Biochemist: The target is a gp53-like domain-containing protein from Enterobacterales, with this sequence: MGSFKSRLTMNGYMLLPGGLIIQWGRVPLDYSMEHGSYAVPGGSVHKYKGSSLFPIAFPTSLMCITSTSNDVPNTYISSVYPASTREFGWSYQSTQAYNPAGSGSNSFCWVAFGF

The starting minibinder is: DELDEEADQLLKALKAQFSSPEAIANILMNLYAKAQKASKKKGKKKSGFDDFERFFRILLAKLQS

The two are predicted to dock like this:
């Protein structure tokens, strides 16, 4: 096979030798998805959670996934975890509560590897 | 070579999303560490992880240049 298939978009994938797949994407922060909060010195921390589909399903196994925040001035803690070969779960925590009038292009990015 | 071209394409896609080469390097290093741990947990499976490791080294070299 002379080339590897890929989809090089915001949420994309790339086939690698040996049947390996790397996938990546961005999950926009949706502060309306809050499911709880807890008090800390100086204020509150708000918790958010959800899930997302991979650009393509891994045929066999989701081996690992990781994430990071994207250019966010506030402190955000994000986590991603495997759910299946088709989707992954995520959660994040922020001192920022839901504000429908607020503006922001906050998001977290993720990268996954499997086969 | 095709791995070199694939690395350029992947980095172009990631650079559209991340704020800096350091952010890209950090997430790829974290992914590599998790993949390495998962590979050890499943025993001595060499074929797939070795290909990923070679690709990863090409990616890091391009980020440092």
């Amino acid at each position: 096979m002379g080339s590897f298939k890929s989809r090089l978009t915001m949420n994309g994938y790339m086939l690698l030798p040996g049947g390996l797949i790397i996938q990546w994407g961005r999950v926009p922060l949706d502060y309306s998805m809050e499911h709880g909060s807890y008090a800390v010195p100086g204020g509150s921390v708000h918790k958010y959670k959800g899930s997302s589909l991979f650009p393509i399903a891994f045929p066999t196994s989701l081996m690992c996934i990781t994430s990071t925040s994207n250019d966010v001035p506030n402190t955000y803690i994000s986590s991603v975890y495997p759910a299946s070969t088709r989707e992954f779960g995520w959660s994040y925590q922020s001192t920022q509560a839901y504000n429908p009038a607020g503006s922001g292009s906050n998001s977290f990015c993720w990268v996954a590897f499997g086969f | 070579d095709e791995l070199d071209e694939e690395a350029d394409q992947l980095l172009k896609a990631l650079k559209a999303q991340f704020s800096s080469p350091e952010a890209i390097a950090n997430i790829l290093m974290n992914l590599y560490a998790k993949a390495q741990k998962a590979s050890k947990k499943k025993g001595k499976k060499k074929s797939g992880f070795d290909d990923f490791e070679r690709f990863f080294r090409i990616l890091l070299a391009k980020l440092q240049s």

Structural biologist: Every structure and binding outcome here is a computed prediction, not a measurement.

Biochemist: The first variant changes the binder's Gln9 to Val in helix 1 and Ile27 to Trp in helix 2. What happens?

Structural biologist: Gln9 rests on the target's Leu8, and Ile27 on its Thr66, Ser67, Thr68, Trp110 and Val111. Predicted binding is far weaker. No reliable bound arrangement emerges, so neither change can be singled out. The starting design remains the template, the best so far, on which changes are made.

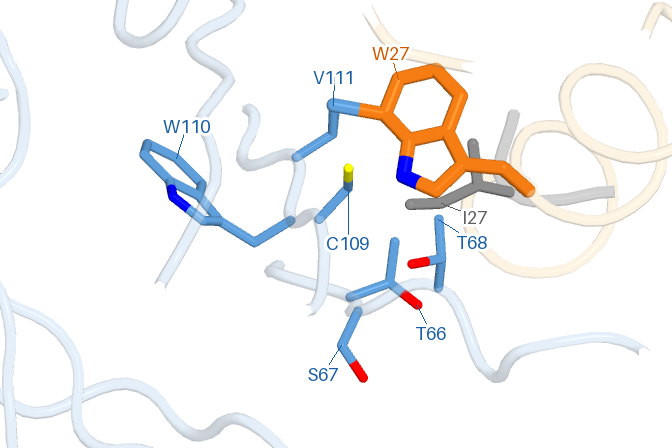
Ile27 to Trp near the target's Thr66, Thr68 and Val111, with the old side chain gray, the new one orange and target residues blue. In every panel, a dashed line is a polar contact in that particular model; some don't hold up in repeat predictions, and the text doesn't count them.

Biochemist: What about Leu3 to Val with Ala38 to Val?

Structural biologist: Leu3, in helix 1, touches the target's Pro17, and Ala38, in helix 2, its Met63. The pair is predicted to be tolerated, with no real gain, so the template stays. The binder shifts, bringing Val3 onto the target's Phe4, while Val38 keeps Met63. Both sites seem to accept a small branched side chain.

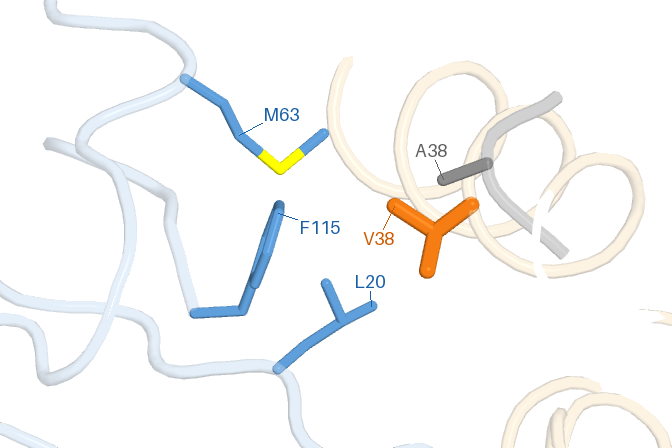
Ala38 to Val near the target's Leu20, Met63 and Phe115, with the old binder laid onto the new pose.

Biochemist: And Leu31 to Phe with Lys42 to Arg, both in helix 2?

Structural biologist: Leu31 lies against the target's Ile22, Cys64, Thr66, Val111, Ala112 and Phe113; Lys42 only grazes Ser61 and Phe115. This is predicted to be advantageous and becomes the template. Phe31 keeps those partners except Thr66, and Arg42 brushes Phe115. The binder also moves, and its Glu6 hydrogen-bonds to the backbone of the target's Phe4. The ring plausibly suits this hydrophobic sheet, though the shift may matter as much.

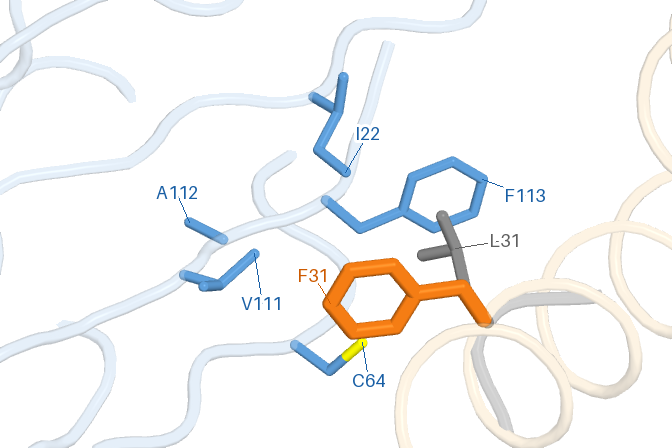
Leu31 to Phe among the target's Ile22, Cys64, Val111 and Phe113, with the old binder laid onto the new pose.

Biochemist: Suppose Phe31 goes to Tyr and Phe52 to Gln.

Structural biologist: Phe31 sits on that sheet, and Phe52, in helix 3, on the target's Leu16, Pro17, Leu20 and Phe113. The changes are predicted to impair binding severely. Tyr31 retains only Cys64 and Phe113. Gln52 hydrogen-bonds to the Pro17 backbone but leaves Leu16 and Phe113. Both bring polar groups to a greasy surface, probably shedding water for little return.

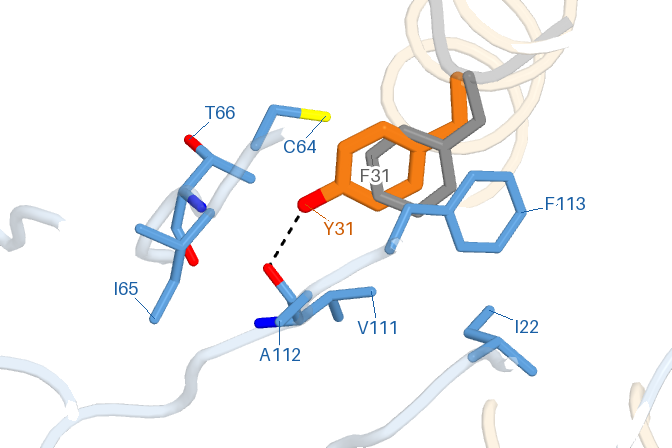
Phe31 to Tyr near the target's Ile22, Cys64, Thr66 and Phe113.

Biochemist: How do Gln17 to Thr and Asp51 to Thr fare?

Structural biologist: Gln17, in helix 1, hydrogen-bonds to the backbone of the target's Met10 and touches Cys109. Asp51, in helix 3, skims the target's Pro17. Predicted binding is much weaker. Thr17 keeps the hydrogen bond but trades Cys109 for Met10 and Gly25, and Thr51 meets Pro17. The binder's Ala16 loses a backbone hydrogen bond to the target's Arg26. Threonine's poor fit to helices may also contribute.

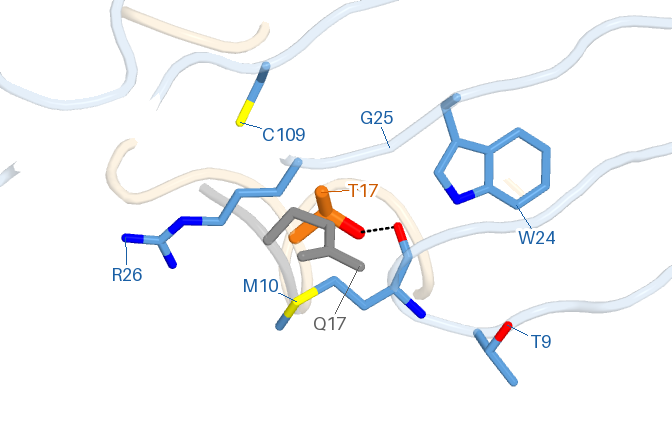
Gln17 to Thr near the target's Met10, Gly25 and Cys109, with the old binder laid onto the new pose.

Biochemist: Take Glu6 to Ser, Leu14 to Met, Phe18 to Tyr and Phe52 to Trp together.

Structural biologist: Glu6 engages the target's Ser3 and Phe4, and Leu14 its Ile22. Phe18, in the loop after helix 1, covers Thr68 and Val111, while Phe52 occupies the patch around Leu20. The set is predicted to be very damaging. The binder finds no dependable placement, which leaves the cause unresolved.

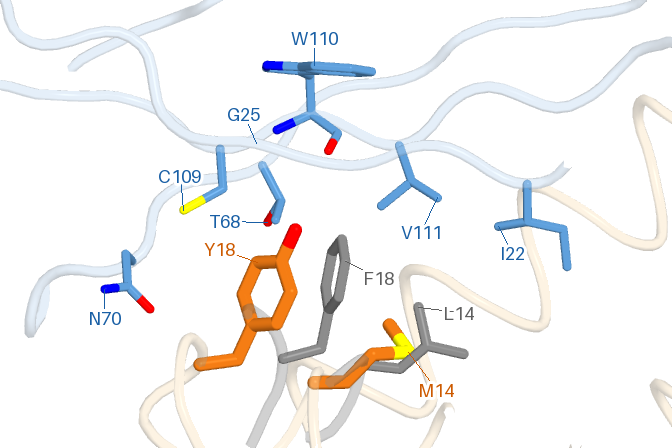
Phe18 to Tyr and Leu14 to Met near the target's Ile22, Thr68 and Val111.

Biochemist: What of Gln17 to Glu with Asp51 to Ala?

Structural biologist: Again, Gln17 contacts the target's Met10 and Cys109, and Asp51 lies at the edge of Pro17. Predicted binding falls sharply. Ala51 touches Pro17, and Glu17 forms a salt bridge with the target's Arg26, but the Met10 hydrogen bond goes, as does the binder's Ala16 bond to Arg26. Glutamate lacks glutamine's hydrogen-bond donor, and the charge pair may not compensate.

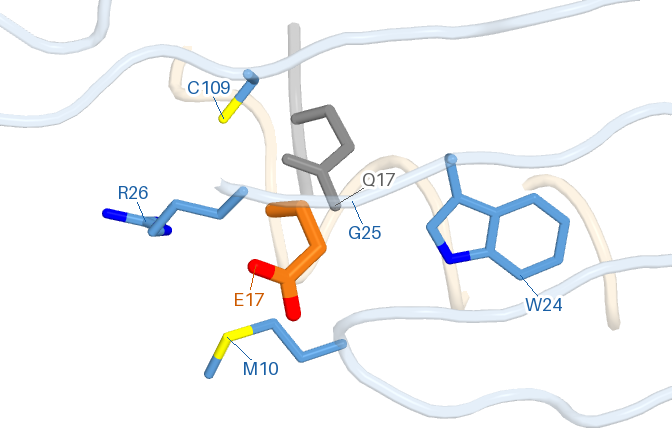
Gln17 to Glu near the target's Met10, Arg26 and Cys109.

Biochemist: Now consider Glu6 to Asn, Gln9 to Glu, Ser39 to Leu and Lys44 to Val.

Structural biologist: Glu6 contacts the target's Ser3 and Phe4, and Gln9 its Leu8. Ser39, in helix 2, and Lys44, in the following loop, have no lasting partners. Predicted binding is stronger, and all four changes enter the template. Asn6 lies on Phe4 and Met14, Glu9 keeps Leu8, Leu39 reaches Gly18 and Leu20, and Val44 grazes Gly18. Leu39 extending the hydrophobic interface is an attractive explanation, though no variant isolates it.

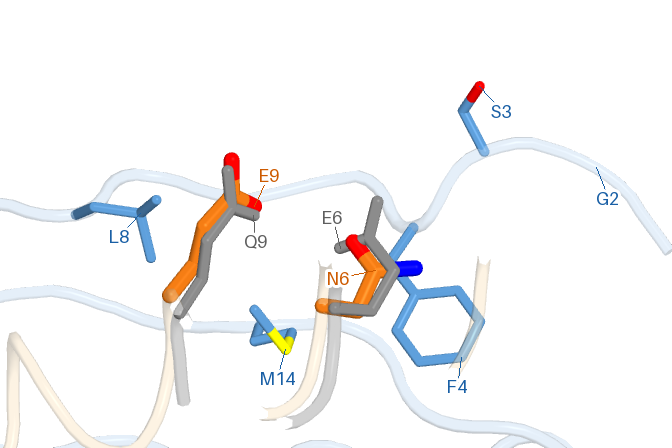
Glu6 to Asn and Gln9 to Glu near the target's Phe4, Leu8 and Met14.

Biochemist: What does Ile27 to Trp do here, alongside Gly48 to Asn?

Structural biologist: Ile27 now touches the target's Thr66, Val111 and Phe113, and Gly48, in helix 3, lightly meets Pro17 and Gly18. The pair is predicted to improve binding and is carried forward. Trp27 spans Ile22, Val111 and Phe113, where a broad ring may fit well, and Asn48 rests on Gly18. The binder's Gln17 gives up Met10 and Arg26, gaining Trp24, Val111 and a backbone hydrogen bond to Thr68. The earlier setback with Trp27 may therefore reflect Val9 or the different template.

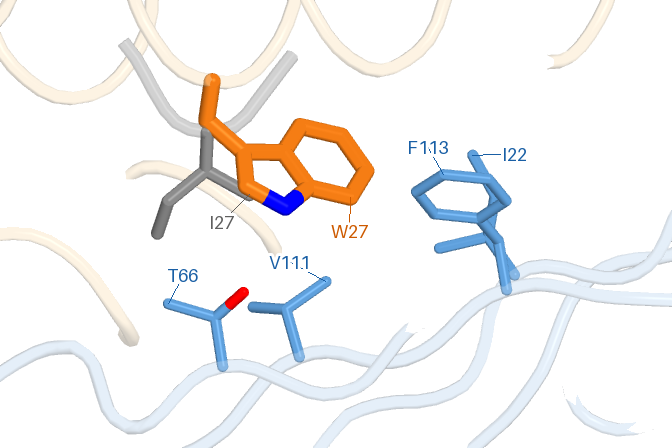
Ile27 to Trp near the target's Ile22, Thr66, Val111 and Phe113.

Biochemist: And Trp27 to Met with Leu39 to Glu?

Structural biologist: Trp27 covers the target's Ile22, Val111 and Phe113; Leu39 covers Gly18, Leu20 and Phe115. This is predicted to be damaging. Met27 reaches only Thr66 and Val111, and Glu39 has no stable partner. Lost hydrophobic packing at either site, or both, is the likely cost.

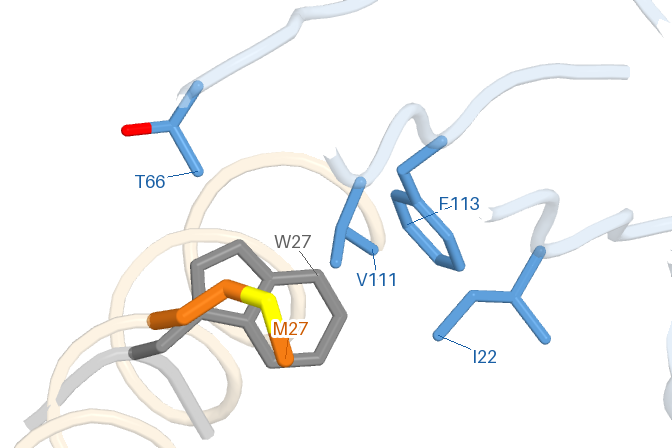
Trp27 to Met near the target's Ile22, Thr66, Val111 and Phe113.

Biochemist: How about Leu10 to Met, Lys34 to Glu, Leu39 to Phe and Arg42 to Glu?

Structural biologist: Leu10, in helix 1, nestles against the target's Met14, Ile22 and Trp24. Along helix 2, Lys34 touches the target's Phe113, Leu39 the Leu20 patch, and Arg42 Phe115. Together they are predicted to impair binding greatly. No credible complex forms, so the charge reversals cannot be separated from the altered hydrophobic shapes.

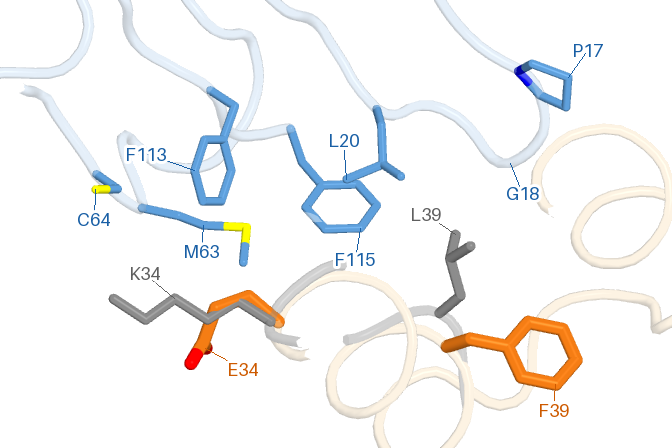
Leu39 to Phe and Lys34 to Glu near the target's Leu20, Phe113 and Phe115, with the variant laid onto the earlier design's pose.

Biochemist: In helix 3, what follows from Asp51 to Glu and Phe55 to Ala?

Structural biologist: Asp51 leans on the target's Pro17, and Phe55 on its Phe4 and Leu16. Predicted binding is far weaker. Glu51 keeps Pro17, but Ala55 holds on to nothing. Removing the ring probably leaves that hydrophobic patch uncovered.

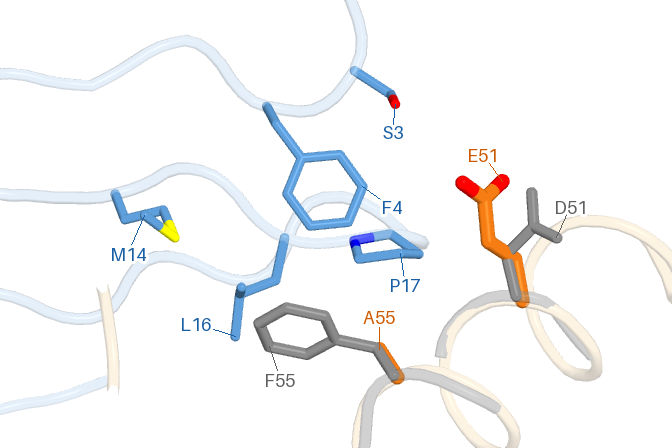
Phe55 to Ala and Asp51 to Glu near the target's Phe4, Leu16 and Pro17.

Biochemist: What if Phe31 goes to Leu and Asp51 to Gln?

Structural biologist: Phe31 now contacts the target's Leu16, Ile22 and Phe113, and Asp51 its Pro17. Predicted binding is about the same, and the template stands. Leu31 meets Leu20, Ile22 and Phe113, while Gln51 keeps Pro17. In this setting, position 31 apparently needs no ring, and position 51 no charge.

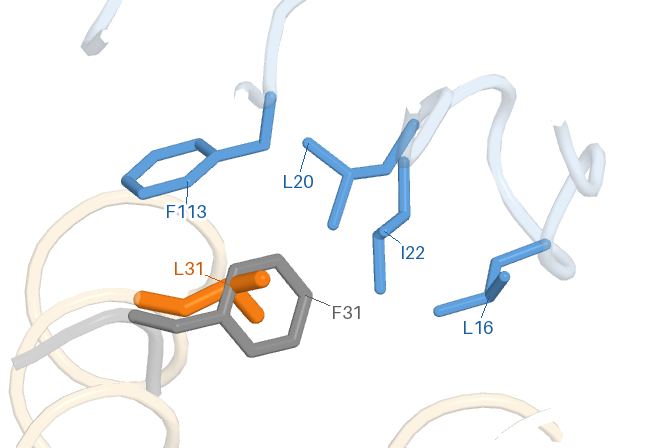
Phe31 to Leu among the target's Leu16, Leu20, Ile22 and Phe113.

Biochemist: And Phe31 to Tyr, paired with Lys34 to Gln?

Structural biologist: Both old residues touch the target's Phe113, with Phe31 also on Leu16 and Ile22. The result is predicted to be damaging. Tyr31 leaves Leu16 and Ile22, meets Cys64 and hydrogen-bonds to Thr66; Gln34 merely brushes Met63 and Cys64. Both Tyr31 variants lose Ile22, suggesting the hydroxyl steers the ring off the hydrophobic patch.

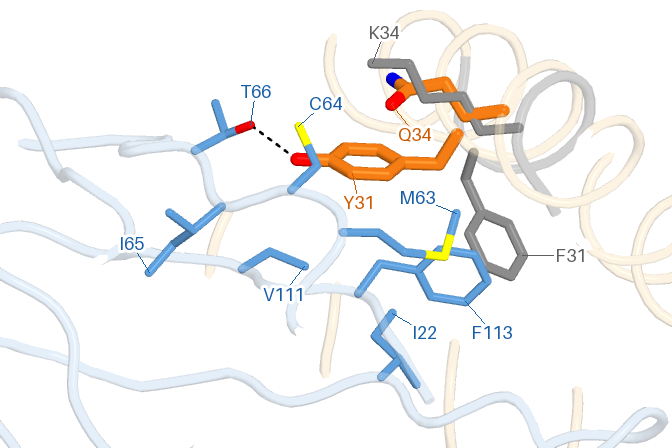
Phe31 to Tyr and Lys34 to Gln near the target's Ile22, Cys64, Thr66 and Phe113.

Biochemist: What about Ala16 to Leu with Phe31 to Val?

Structural biologist: Ala16, in helix 1, grazes the target's Cys109, and Phe31 lies on Leu16, Ile22 and Phe113. These are predicted to be tolerated, without displacing the template. The binder's Leu16 makes a backbone hydrogen bond to the target's Asn70. Val31 keeps only Phe113, but the binder's Phe56 moves onto the target's Leu16 and Leu20, perhaps compensating.

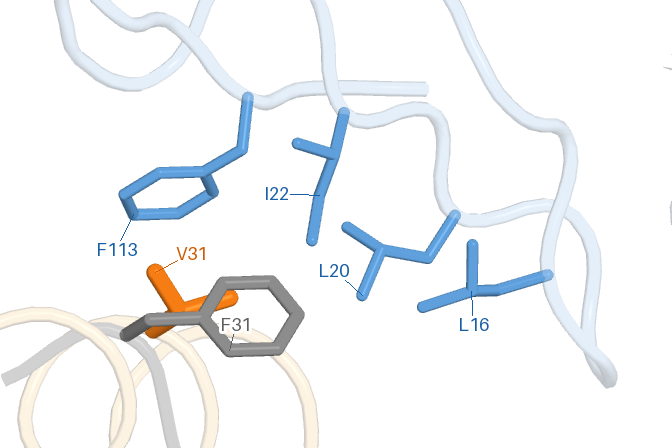
Phe31 to Val near the target's Leu16, Leu20, Ile22 and Phe113.

Biochemist: Within helix 1, consider Asn6 to Leu, Leu10 to Phe, Ala13 to Gly and Gln17 to Ile.

Structural biologist: Asn6 touches the target's Phe4 and Met14, while Leu10, Ala13 and Gln17 all meet its Trp24 among their contacts. Predicted binding is weaker. Leu6 adds Leu16 and Pro17, and Ile17 makes backbone hydrogen bonds to Thr68 and Ser69, but Phe10, Gly13 and Ile17 all leave Trp24. Uncovering that ring may outweigh the gains, and glycine may loosen the helix.

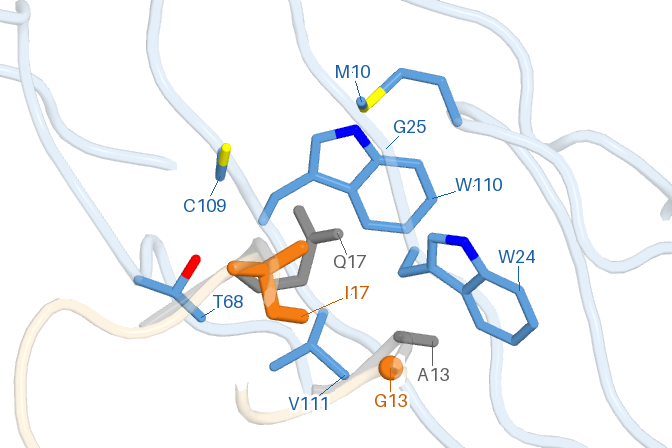
Gln17 to Ile and Ala13 to Gly near the target's Trp24, Thr68, Cys109 and Val111.

Biochemist: How do Glu2 to Phe and Gln17 to Tyr compare?

Structural biologist: Glu2, early in helix 1, touches the target's Phe4; Gln17 contacts Trp24, Thr68, Cys109 and Val111. The pair is predicted to impair binding. Phe2 lies on Met1 instead. Tyr17 loses Val111 but adds Gly25, Arg26 and a hydrogen bond to the Met10 backbone. The binder's Leu10 slips off Trp24, which may offset those additions.

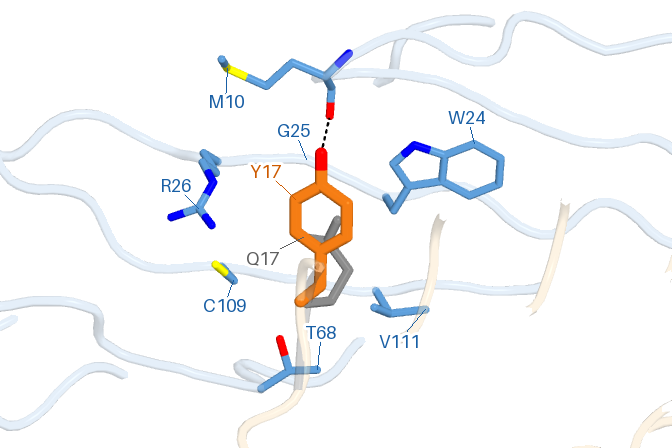
Gln17 to Tyr near the target's Met10, Trp24, Arg26 and Val111.

Biochemist: And Glu9 to Phe with Arg42 to Met?

Structural biologist: Glu9 rests on the target's Leu8, and Arg42 on its Phe115. Predicted binding comes out weaker. Both replacements keep those partners, although the binder's Ala38 and Leu39 lose Phe115. Extra hydrophobicity seems not to pay here, but the contacts give no firm explanation.

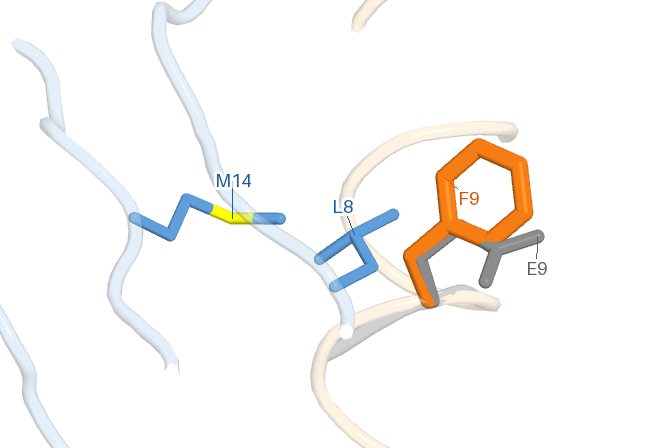
Glu9 to Phe near the target's Leu8 and Met14.

Biochemist: Which design is best overall?

Structural biologist: The template carrying Glu6 to Asn, Gln9 to Glu, Ile27 to Trp, Leu31 to Phe, Ser39 to Leu, Lys42 to Arg, Lys44 to Val and Gly48 to Asn. Its predicted binding is far stronger than the starting design's, with a confidently modelled interface. Its sequence is: DELDENADELLKALKAQFSSPEAIANWLMNFYAKAQKALKKRGVKKSNFDDFERFFRILLAKLQS

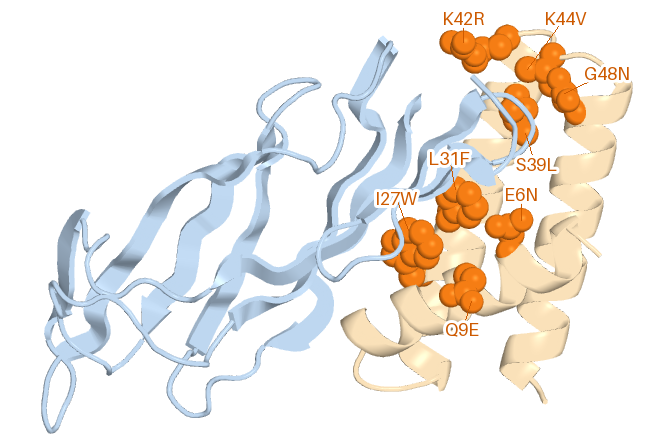
The whole final complex, with the target pale blue, the binder pale orange and side chains that differ from the start as orange spheres.

Biochemist: So what does this target want from a binder?

Structural biologist: The predictions favor broad hydrophobic coverage of its sheet. The binder's Trp27 lies over the target's Ile22, Val111 and Phe113, beside a nonpolar residue at 31, where Phe, Leu and Val all appear acceptable. Leu39 and Phe52 cover the target's Leu20, and Phe55 its Phe4 and Leu16. The binder's Leu10, Ala13 and Gln17 enclose the target's Trp24, with Phe18 on Thr68 and Val111. Glutamine looks the safest choice at 17, and polar residues serve at 6, 9, 34 and 42.

The predictions argue against Tyr at 31, Glu at 39, Gln at 52, Ala at 55 and uncovering the target's Trp24. Since the changes come in groups, these preferences are inferences, but a new hydrogen bond or salt bridge repeatedly fails to offset lost packing.